The target is a universal stress protein from Dialister.

Target sequence: MTKDGGIKKVIIPVDGSGASENAFHAGIELAGKYGAEILLLNVVDATEMIDPINKMMISDEYRKAIKEKGEELLASLAAEIPKTMSHKEMVLIGVPGPMIAALANEEEGTAVVMGNSGKGALSSFITGSVSLYVVHHAKGPVVIIK

Starting binder sequence: DEEAERIRAAAFDLLAFLQSRFPDRTLPLYWEETYEAENEDGEEEEREVTLDLVAPANDSAEPEVELISERVRRLRR

Predicted starting complex, target first:
């Protein structure tokens, strides 16, 4: 949080799940309240780049398709952002929790609004290893949306 | 501790706002921040505040944000 108590940036990690879409809508409201810029973030887990049967890296064509799917997700959500709000989109490949926390800690006045579960999770509790990591490593507010 | 109180107030304001927009949801908020403060001897020290708040689902007009825990600890000499 800045010395003025303001939030200047809201990071919204999304993966296409319902929880992440709820986080997207909450993150927009929060960014509007503070006049903050939005960073729409998709982190593709690096373990998804390994063929689970052969234990090899997936092909370049598959990796490109996965990244393009992330870009398409972010573009569709960005179209819903009010034109008066500043925003950026970013697809990263890596370990989601550490990458989200690192981005949150790059500058003061950054909040994270994220879902409590990722793809394939059906729990109504706060159970995601990603959200748990971010809660414990980000400096600043982290709001968890179910 | 003036800085910890300021951060707590900001956390309540943030979460009350989100509760007003999403009254059908339970909204946890976690906040950890470091800051400088003076100790009893007048020397500067680094402190860390850790906050855990929740806004339960609330269909009333009055905000209902709860402080679950607040911890302030000294980090440096």
């Amino acid at each position: 949080m800045t010395k003025d108590g303001g939030i200047k940036k809201v990071i919204i990690p999304v993966d296409g799940s319902g929880a992440s879409e709820n986080a997207f809508h909450a993150g927009i409201e929060l960014a509007g309240k503070y006049g903050a810029e939005i960073l729409l973030l998709n982190v593709v887990d690096a373990t998804e780049m390994i063929d689970p049967i052969n234990k090899m890296m997936i092909s370049d064509e598959y990796r490109k398709a996965i990244k393009e799917k992330g870009e398409e997700l972010l573009a569709s959500l960005a179209a819903e952002i009010p034109k008066t709000m500043s925003h950026k989109e970013m697809v990263l490949i890596g370990v989601p929790g550490p990458m989200i926390a690192a981005l949150a800690n790059e500058e003061e006045g950054t909040a994270v609004v994220m879902g409590n579960s990722g793809k394939g999770a059906l729990s109504s509790f706060i159970t995601g290893s990603v959200s748990l990591y971010v809660v414990h490593h980000a400096k600043g507010p982290v709001v968890i949306i179910k | 501790d003036e800085e910890a109180e300021r951060i707590r107030a900001a956390a309540f304001d943030l979460l009350a706002f989100l509760q007003s927009r999403f009254p059908d949801r339970t909204l946890p908020l976690y906040w950890e921040e470091t800051y400088e403060a003076e100790n009893e001897d007048g020397e500067e020290e680094e402190r860390e505040v850790t906050l855990d708040l929740v806004a339960p689902a609330n269909d009333s007009a009055e905000p209902e944000v709860e402080l679950i825990s607040e911890r302030v600890r000294r980090l440096r000499r």

All structures and outcomes here are computed predictions, not measurements.

## Design 1

Problem: Binder Tyr30, in the first strand, packs against target Val135 and Ile144 and pairs backbones with Val142. Is Tyr30→His predicted to improve binding, or is it a liability?

Solution: It's a large liability, leaving no reliable pose. Smaller, more polar histidine probably covers this hydrophobic patch poorly.

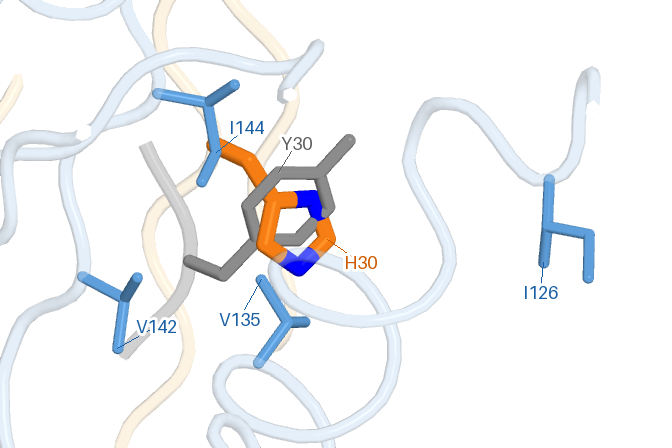
Tyr30→His near target Val135, Val142 and Ile144, with the old side chain gray, the new one orange and target residues blue. In every panel, a dashed line is a polar contact in that particular model; some don't hold up in repeat predictions, and the text doesn't count them.

## Design 2

Problem: Binder loop residue Phe22 rests on target helix residues His25, Ala26 and Glu29. Characterise the predicted effect of Phe22→His on binding.

Solution: Strongly unfavourable. The model cannot place the binder confidently, suggesting that this surface prefers a nonpolar ring.

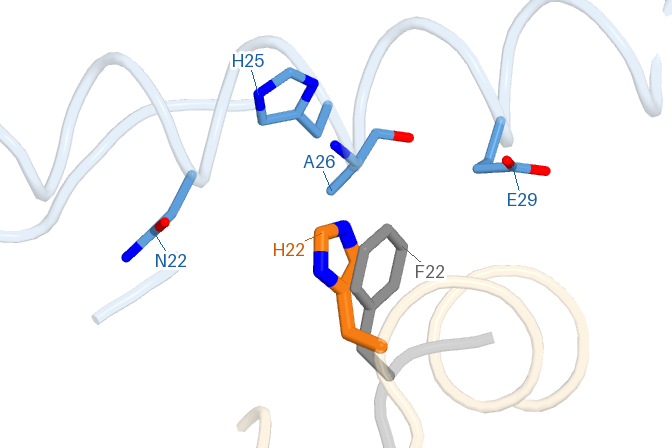
Phe22→His, overlaid on the earlier pose, near target His25, Ala26 and Glu29.

## Design 3

Problem: Binder loop residue Arg25 hydrogen-bonds to target Asn22 and the Lys146 backbone. How does Arg25→Lys stack up against the best design so far on predicted binding?

Solution: Far behind it. The pose becomes uncertain, so keeping the positive charge seems insufficient here.

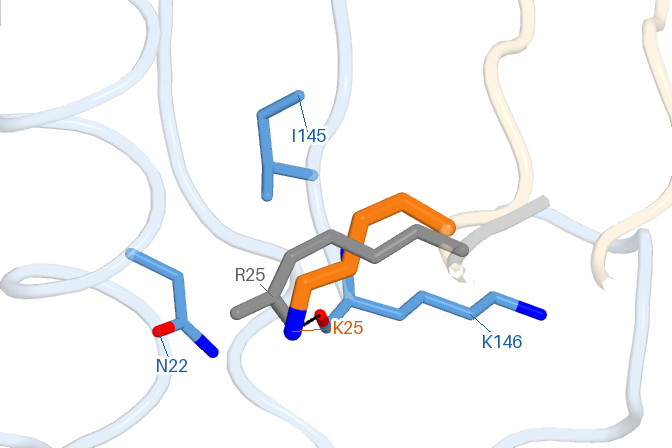
Arg25→Lys near target Asn22, Ile145 and Lys146.

## Design 4

Problem: Binder Arg6, in the first helix, only grazes target Met1 through Gly5. Is Arg6→Pro predicted to bind more tightly than the best design so far?

Solution: No, less tightly. Pro6 makes no lasting contact, binder Ala10 loses target Met1, and binder Leu29 shifts from target Val143 to Pro141. Proline may distort the helix.

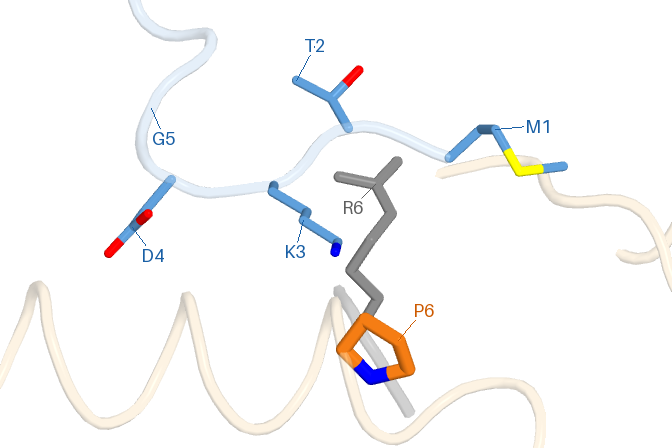
Arg6→Pro near target Met1 through Gly5.

## Design 5

Problem: Is Arg6→Val, at the same lightly touching binder position, a predicted upgrade?

Solution: No, it's a large downgrade, with no dependable pose. Branched valine also suits helices poorly, though the contacts don't explain so large a loss.

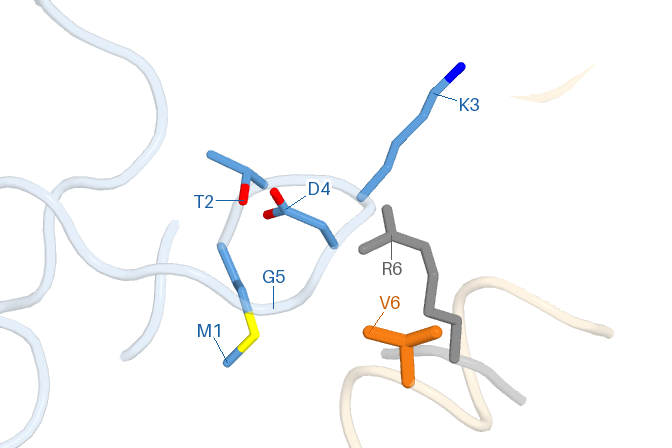
Arg6→Val near target Met1 through Gly5.

## Design 6

Problem: Binder strand residue Glu33 packs on target Met1 and hydrogen-bonds to its backbone. True or false: Glu33→Met weakens predicted binding.

Solution: True, and greatly. No convincing pose remains, perhaps because methionine cannot replace the carboxylate's hydrogen bond.

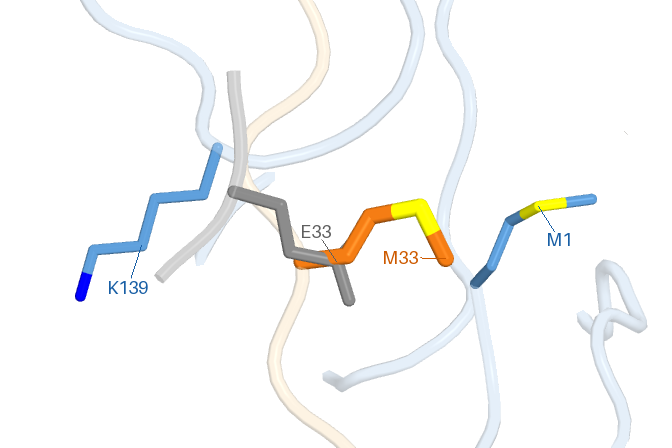
Glu33→Met near target Met1 and Lys139.

## Design 7

Problem: Binder strand residue Glu32 forms a salt bridge with target Lys139 and pairs backbones with Gly140. Is Glu32→Ile a predicted improvement or a liability?

Solution: It's a large liability. The binder's placement becomes doubtful, leaving no trustworthy contacts to explain why.

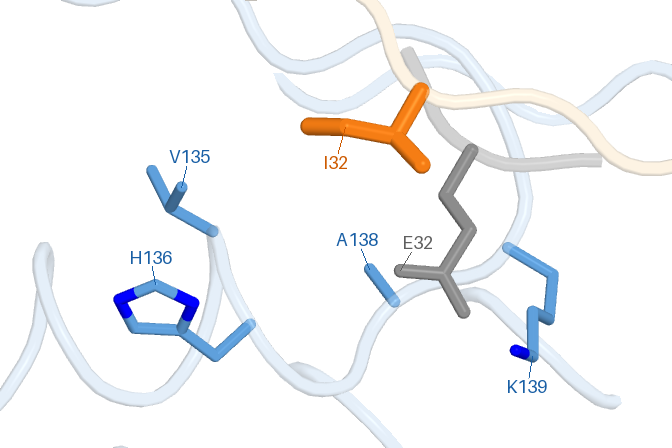
Glu32→Ile, overlaid on the earlier pose, near target Val135, His136 and Lys139.

## Design 8

Problem: Binder Ala10, in the first helix, touches target Met1. Characterise the predicted effect of Ala10→Pro.

Solution: Strongly unfavourable, with no settled pose. Proline lacks the backbone NH that a helix needs and probably kinks it.

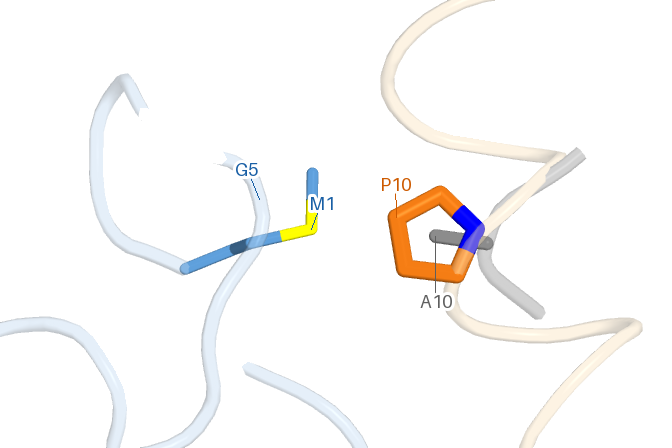
Ala10→Pro, overlaid on the earlier pose, near target Met1 and Gly5.

## Design 9

Problem: Ala10→Leu enlarges that binder side chain against target Met1. How does its predicted binding compare with the best design so far?

Solution: It falls far behind, without a credible pose. Leucine suits helices, so crowding is the likelier cause.

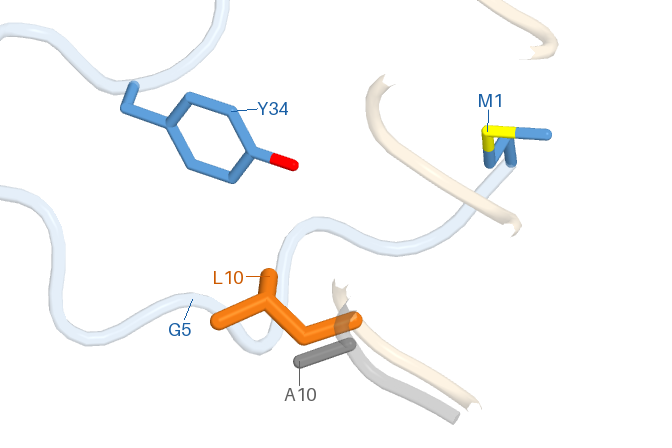
Ala10→Leu near target Met1, Gly5 and Tyr34.

## Design 10

Problem: Glu32→Asn shortens and neutralises the binder's salt-bridge partner for target Lys139. Is the variant predicted to bind more tightly?

Solution: Yes, and it becomes the best design so far. Asn32 gives up the salt bridge, keeps the pairing with target Gly140 and hydrogen-bonds to the Val135 backbone. Binder Arg6 also bonds to the backbone of target Lys3. An uncharged side chain may fit better here.

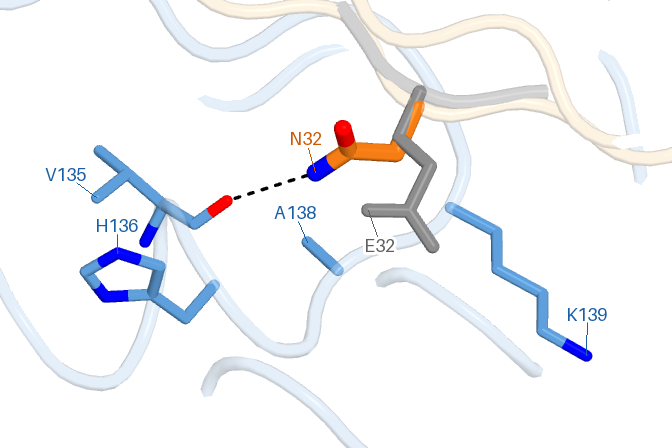
Glu32→Asn near target Val135, His136 and Lys139.

## Design 11

Problem: Binder strand residue Pro28 packs on target Ile144 and pairs with its backbone. With Asn32 carried forward, is Pro28→Glu a predicted upgrade?

Solution: Yes, and it becomes the best design so far. Glu28 keeps the pairing and forms a salt bridge with target Lys146. Binder Phe22 and Arg25 gain target Ile145, Arg25 stops packing on target Asn22, and binder Leu29 moves from target Val143 to Pro141. Removing proline's constraint may let the strand settle.

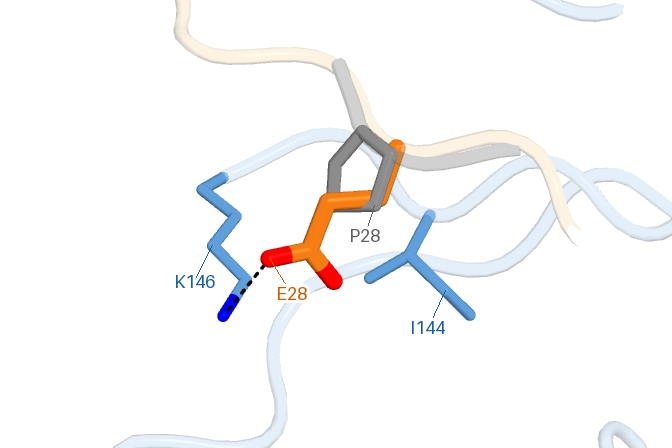
Pro28→Glu near target Ile144 and Lys146.

## Design 12

Problem: In the best design so far, now carrying Glu28, binder Asn32 retains only its pairing with target Gly140. True or false: Asn32→Ile weakens predicted binding.

Solution: False; it does about as well, and Asn32 stays. Ile32 keeps the pairing and packs on target His136 and Lys139. Isoleucine fared badly here in Design 7, so Glu28 may have made the interface more forgiving.

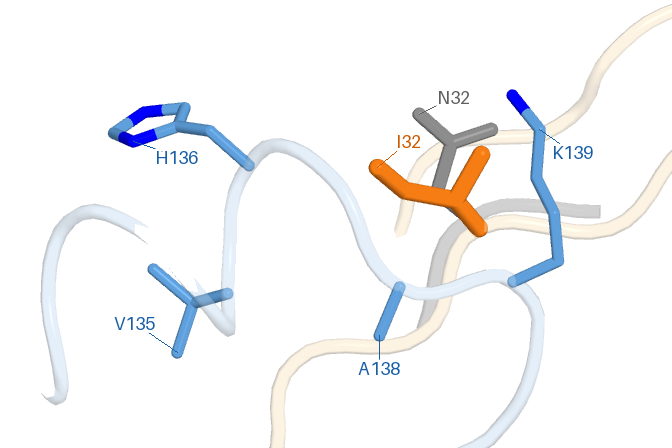
Asn32→Ile near target Val135, His136 and Lys139.

## Design 13

Problem: Binder Arg25 now packs on target Ile145 and hydrogen-bonds to Asn22 and the Lys146 backbone. Is Arg25→Asn a predicted improvement or a liability?

Solution: Neither; it's neutral, and Arg25 stays. Asn25 loses target Asn22 but keeps Ile145 and Lys146, while binder Leu14 gains target Tyr34. Positive charge appears dispensable in this design.

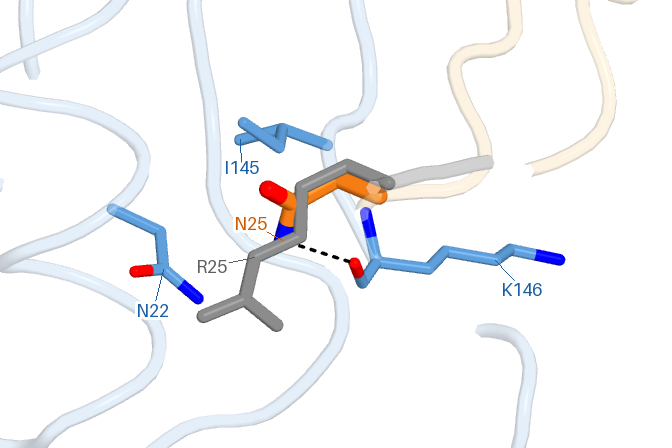
Arg25→Asn near target Asn22, Ile145 and Lys146.

## Design 14

Problem: Binder helix residue Leu18 packs against target Leu30 and Val143. Characterise the predicted effect of Leu18→Glu.

Solution: Neutral, so Leu18 stays. Glu18 packs on target Ala26 and Leu30 and hydrogen-bonds to the latter's backbone, while binder Phe22 loses target Ile145. The polar contact may offset lost hydrophobic packing.

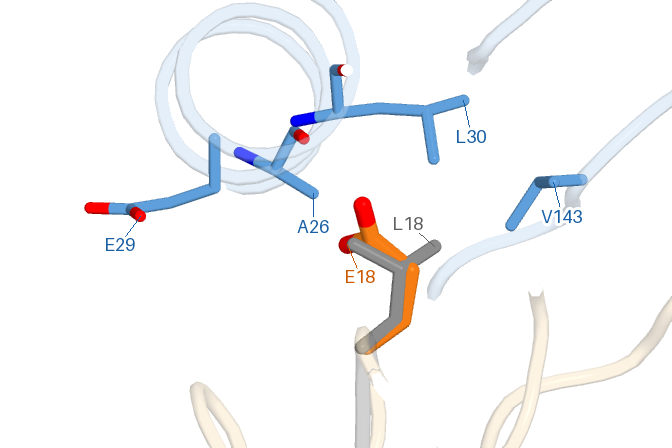
Leu18→Glu near target Ala26, Leu30 and Val143.

## Design 15

Problem: Binder helix residue Leu14 touches target Leu30 and Pro141. How does Leu14→Met stack up on predicted binding?

Solution: Roughly level, so Leu14 stays. Met14 keeps those contacts and reaches target Ile7 and Tyr34. Its flexibility may cancel the benefit of wider packing.

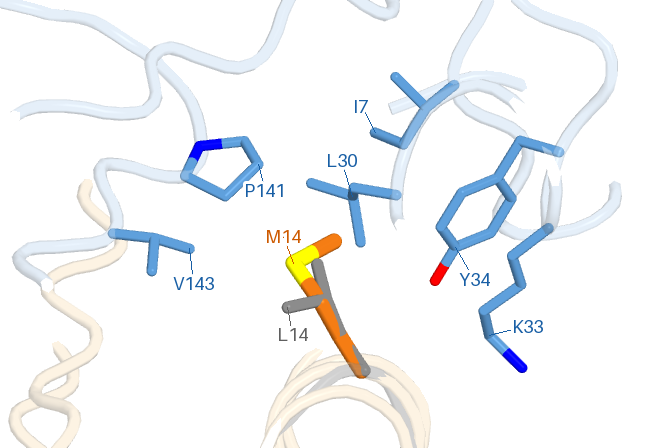
Leu14→Met near target Ile7, Leu30, Tyr34 and Pro141.

## Design 16

Problem: Binder Glu28 forms a salt bridge with target Lys146 and pairs backbones with Ile144. Is Glu28→Leu predicted to bind more tightly?

Solution: No, about as tightly, and Glu28 stays. Leu28 keeps the pairing and packs on target Ser124, Ile126 and Ile144. Hydrophobic packing can apparently stand in for the salt bridge.

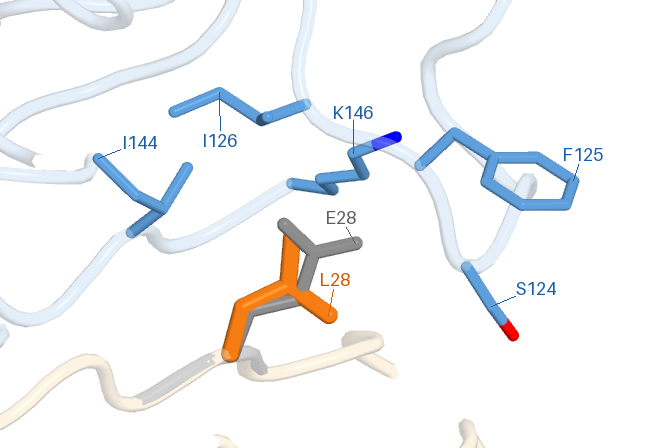
Glu28→Leu near target Ser124, Ile126, Ile144 and Lys146.

## Design 17

Problem: Binder helix residue Asp13 forms a salt bridge with target Lys33. Is Asp13→Glu a predicted upgrade?

Solution: No, it's a sideways move, and Asp13 stays. Glu13 keeps the bridge and adds packing on that lysine, whose flexibility probably accommodates either acid.

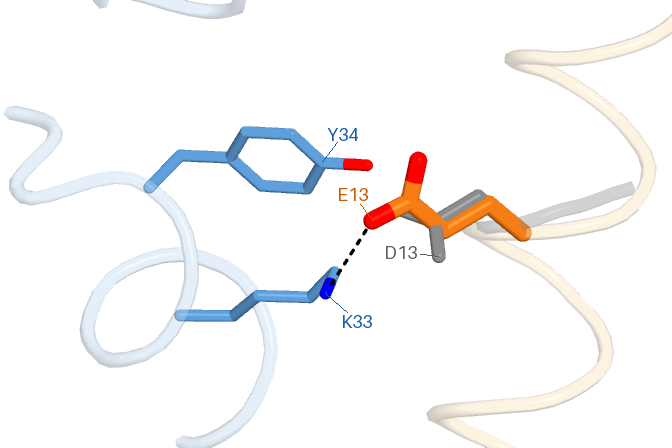
Asp13→Glu near target Lys33 and Tyr34.

## Design 18

Problem: Binder helix residue Arg21 packs on target Glu29 and forms a salt bridge with it. True or false: Arg21→His weakens predicted binding.

Solution: False; it does about as well, and Arg21 stays. His21 keeps the packing without the bridge, which therefore seems to contribute little.

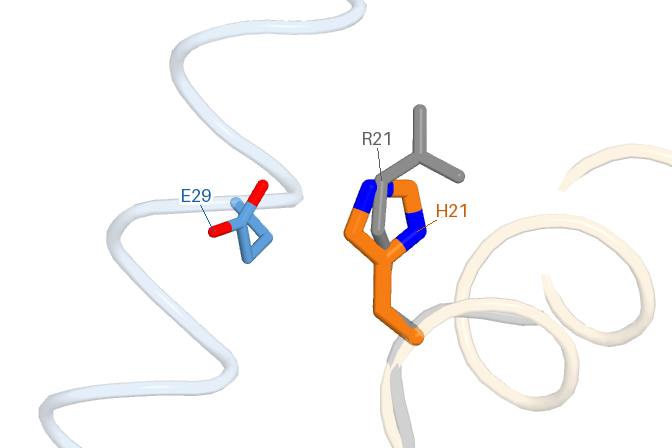
Arg21→His near target Glu29.

## Design 19

Problem: Arg21→Lys keeps the binder's positive charge opposite target Glu29. Is it a predicted improvement or a liability?

Solution: Neither, and Arg21 stays. Lys21 also packs on target Glu29 without a salt bridge, again suggesting that packing suffices.

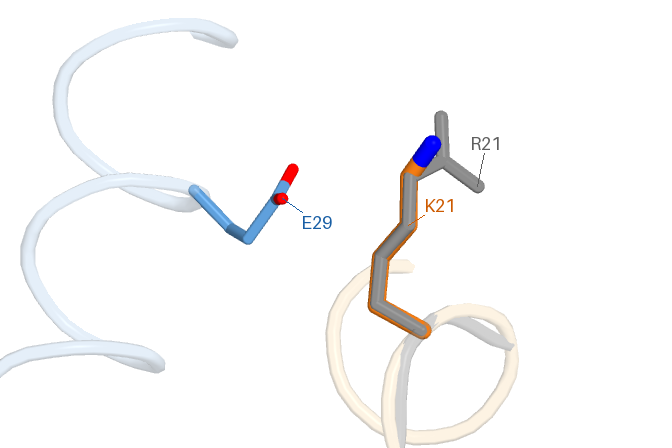
Arg21→Lys near target Glu29.

## What this target wants

The best design overall is Design 11, carrying Glu32→Asn and Pro28→Glu. It has a confidently modelled interface and is predicted to bind far better than the start.

Final binder sequence: DEEAERIRAAAFDLLAFLQSRFPDRTLELYWNETYEAENEDGEEEEREVTLDLVAPANDSAEPEVELISERVRRLRR

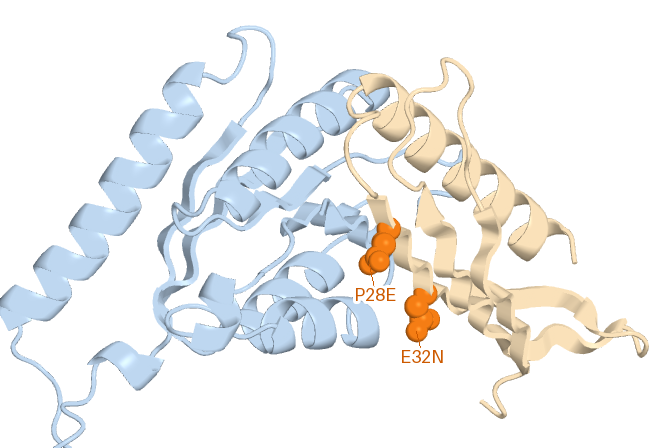
The final complex, with the target pale blue, the binder pale orange and the mutated side chains as orange spheres.

The predictions favor a binder strand paired along target Gly140, Val142 and Ile144. On that strand, they favor tyrosine at 30 over the hydrophobic patch, glutamate at 33 for the backbone of target Met1, glutamate or leucine rather than proline at 28, and asparagine at 32, where isoleucine is tolerated alongside Glu28.

Against the target's helix, they favor a nonpolar ring at binder position 22 and leucine or methionine at 14. Both residues tried at 13 are acids and pair with target Lys33, while positions 18, 21 and 25 accept some variation in the improved design. The salt bridges to target Glu29, Lys139 and Lys146 each appear replaceable.

The predictions disfavor proline or valine at binder position 6, proline or leucine in place of small Ala10, histidine at 22 or 30, lysine at 25 and methionine at 33. These were tried only on the starting design, which may be the less forgiving one.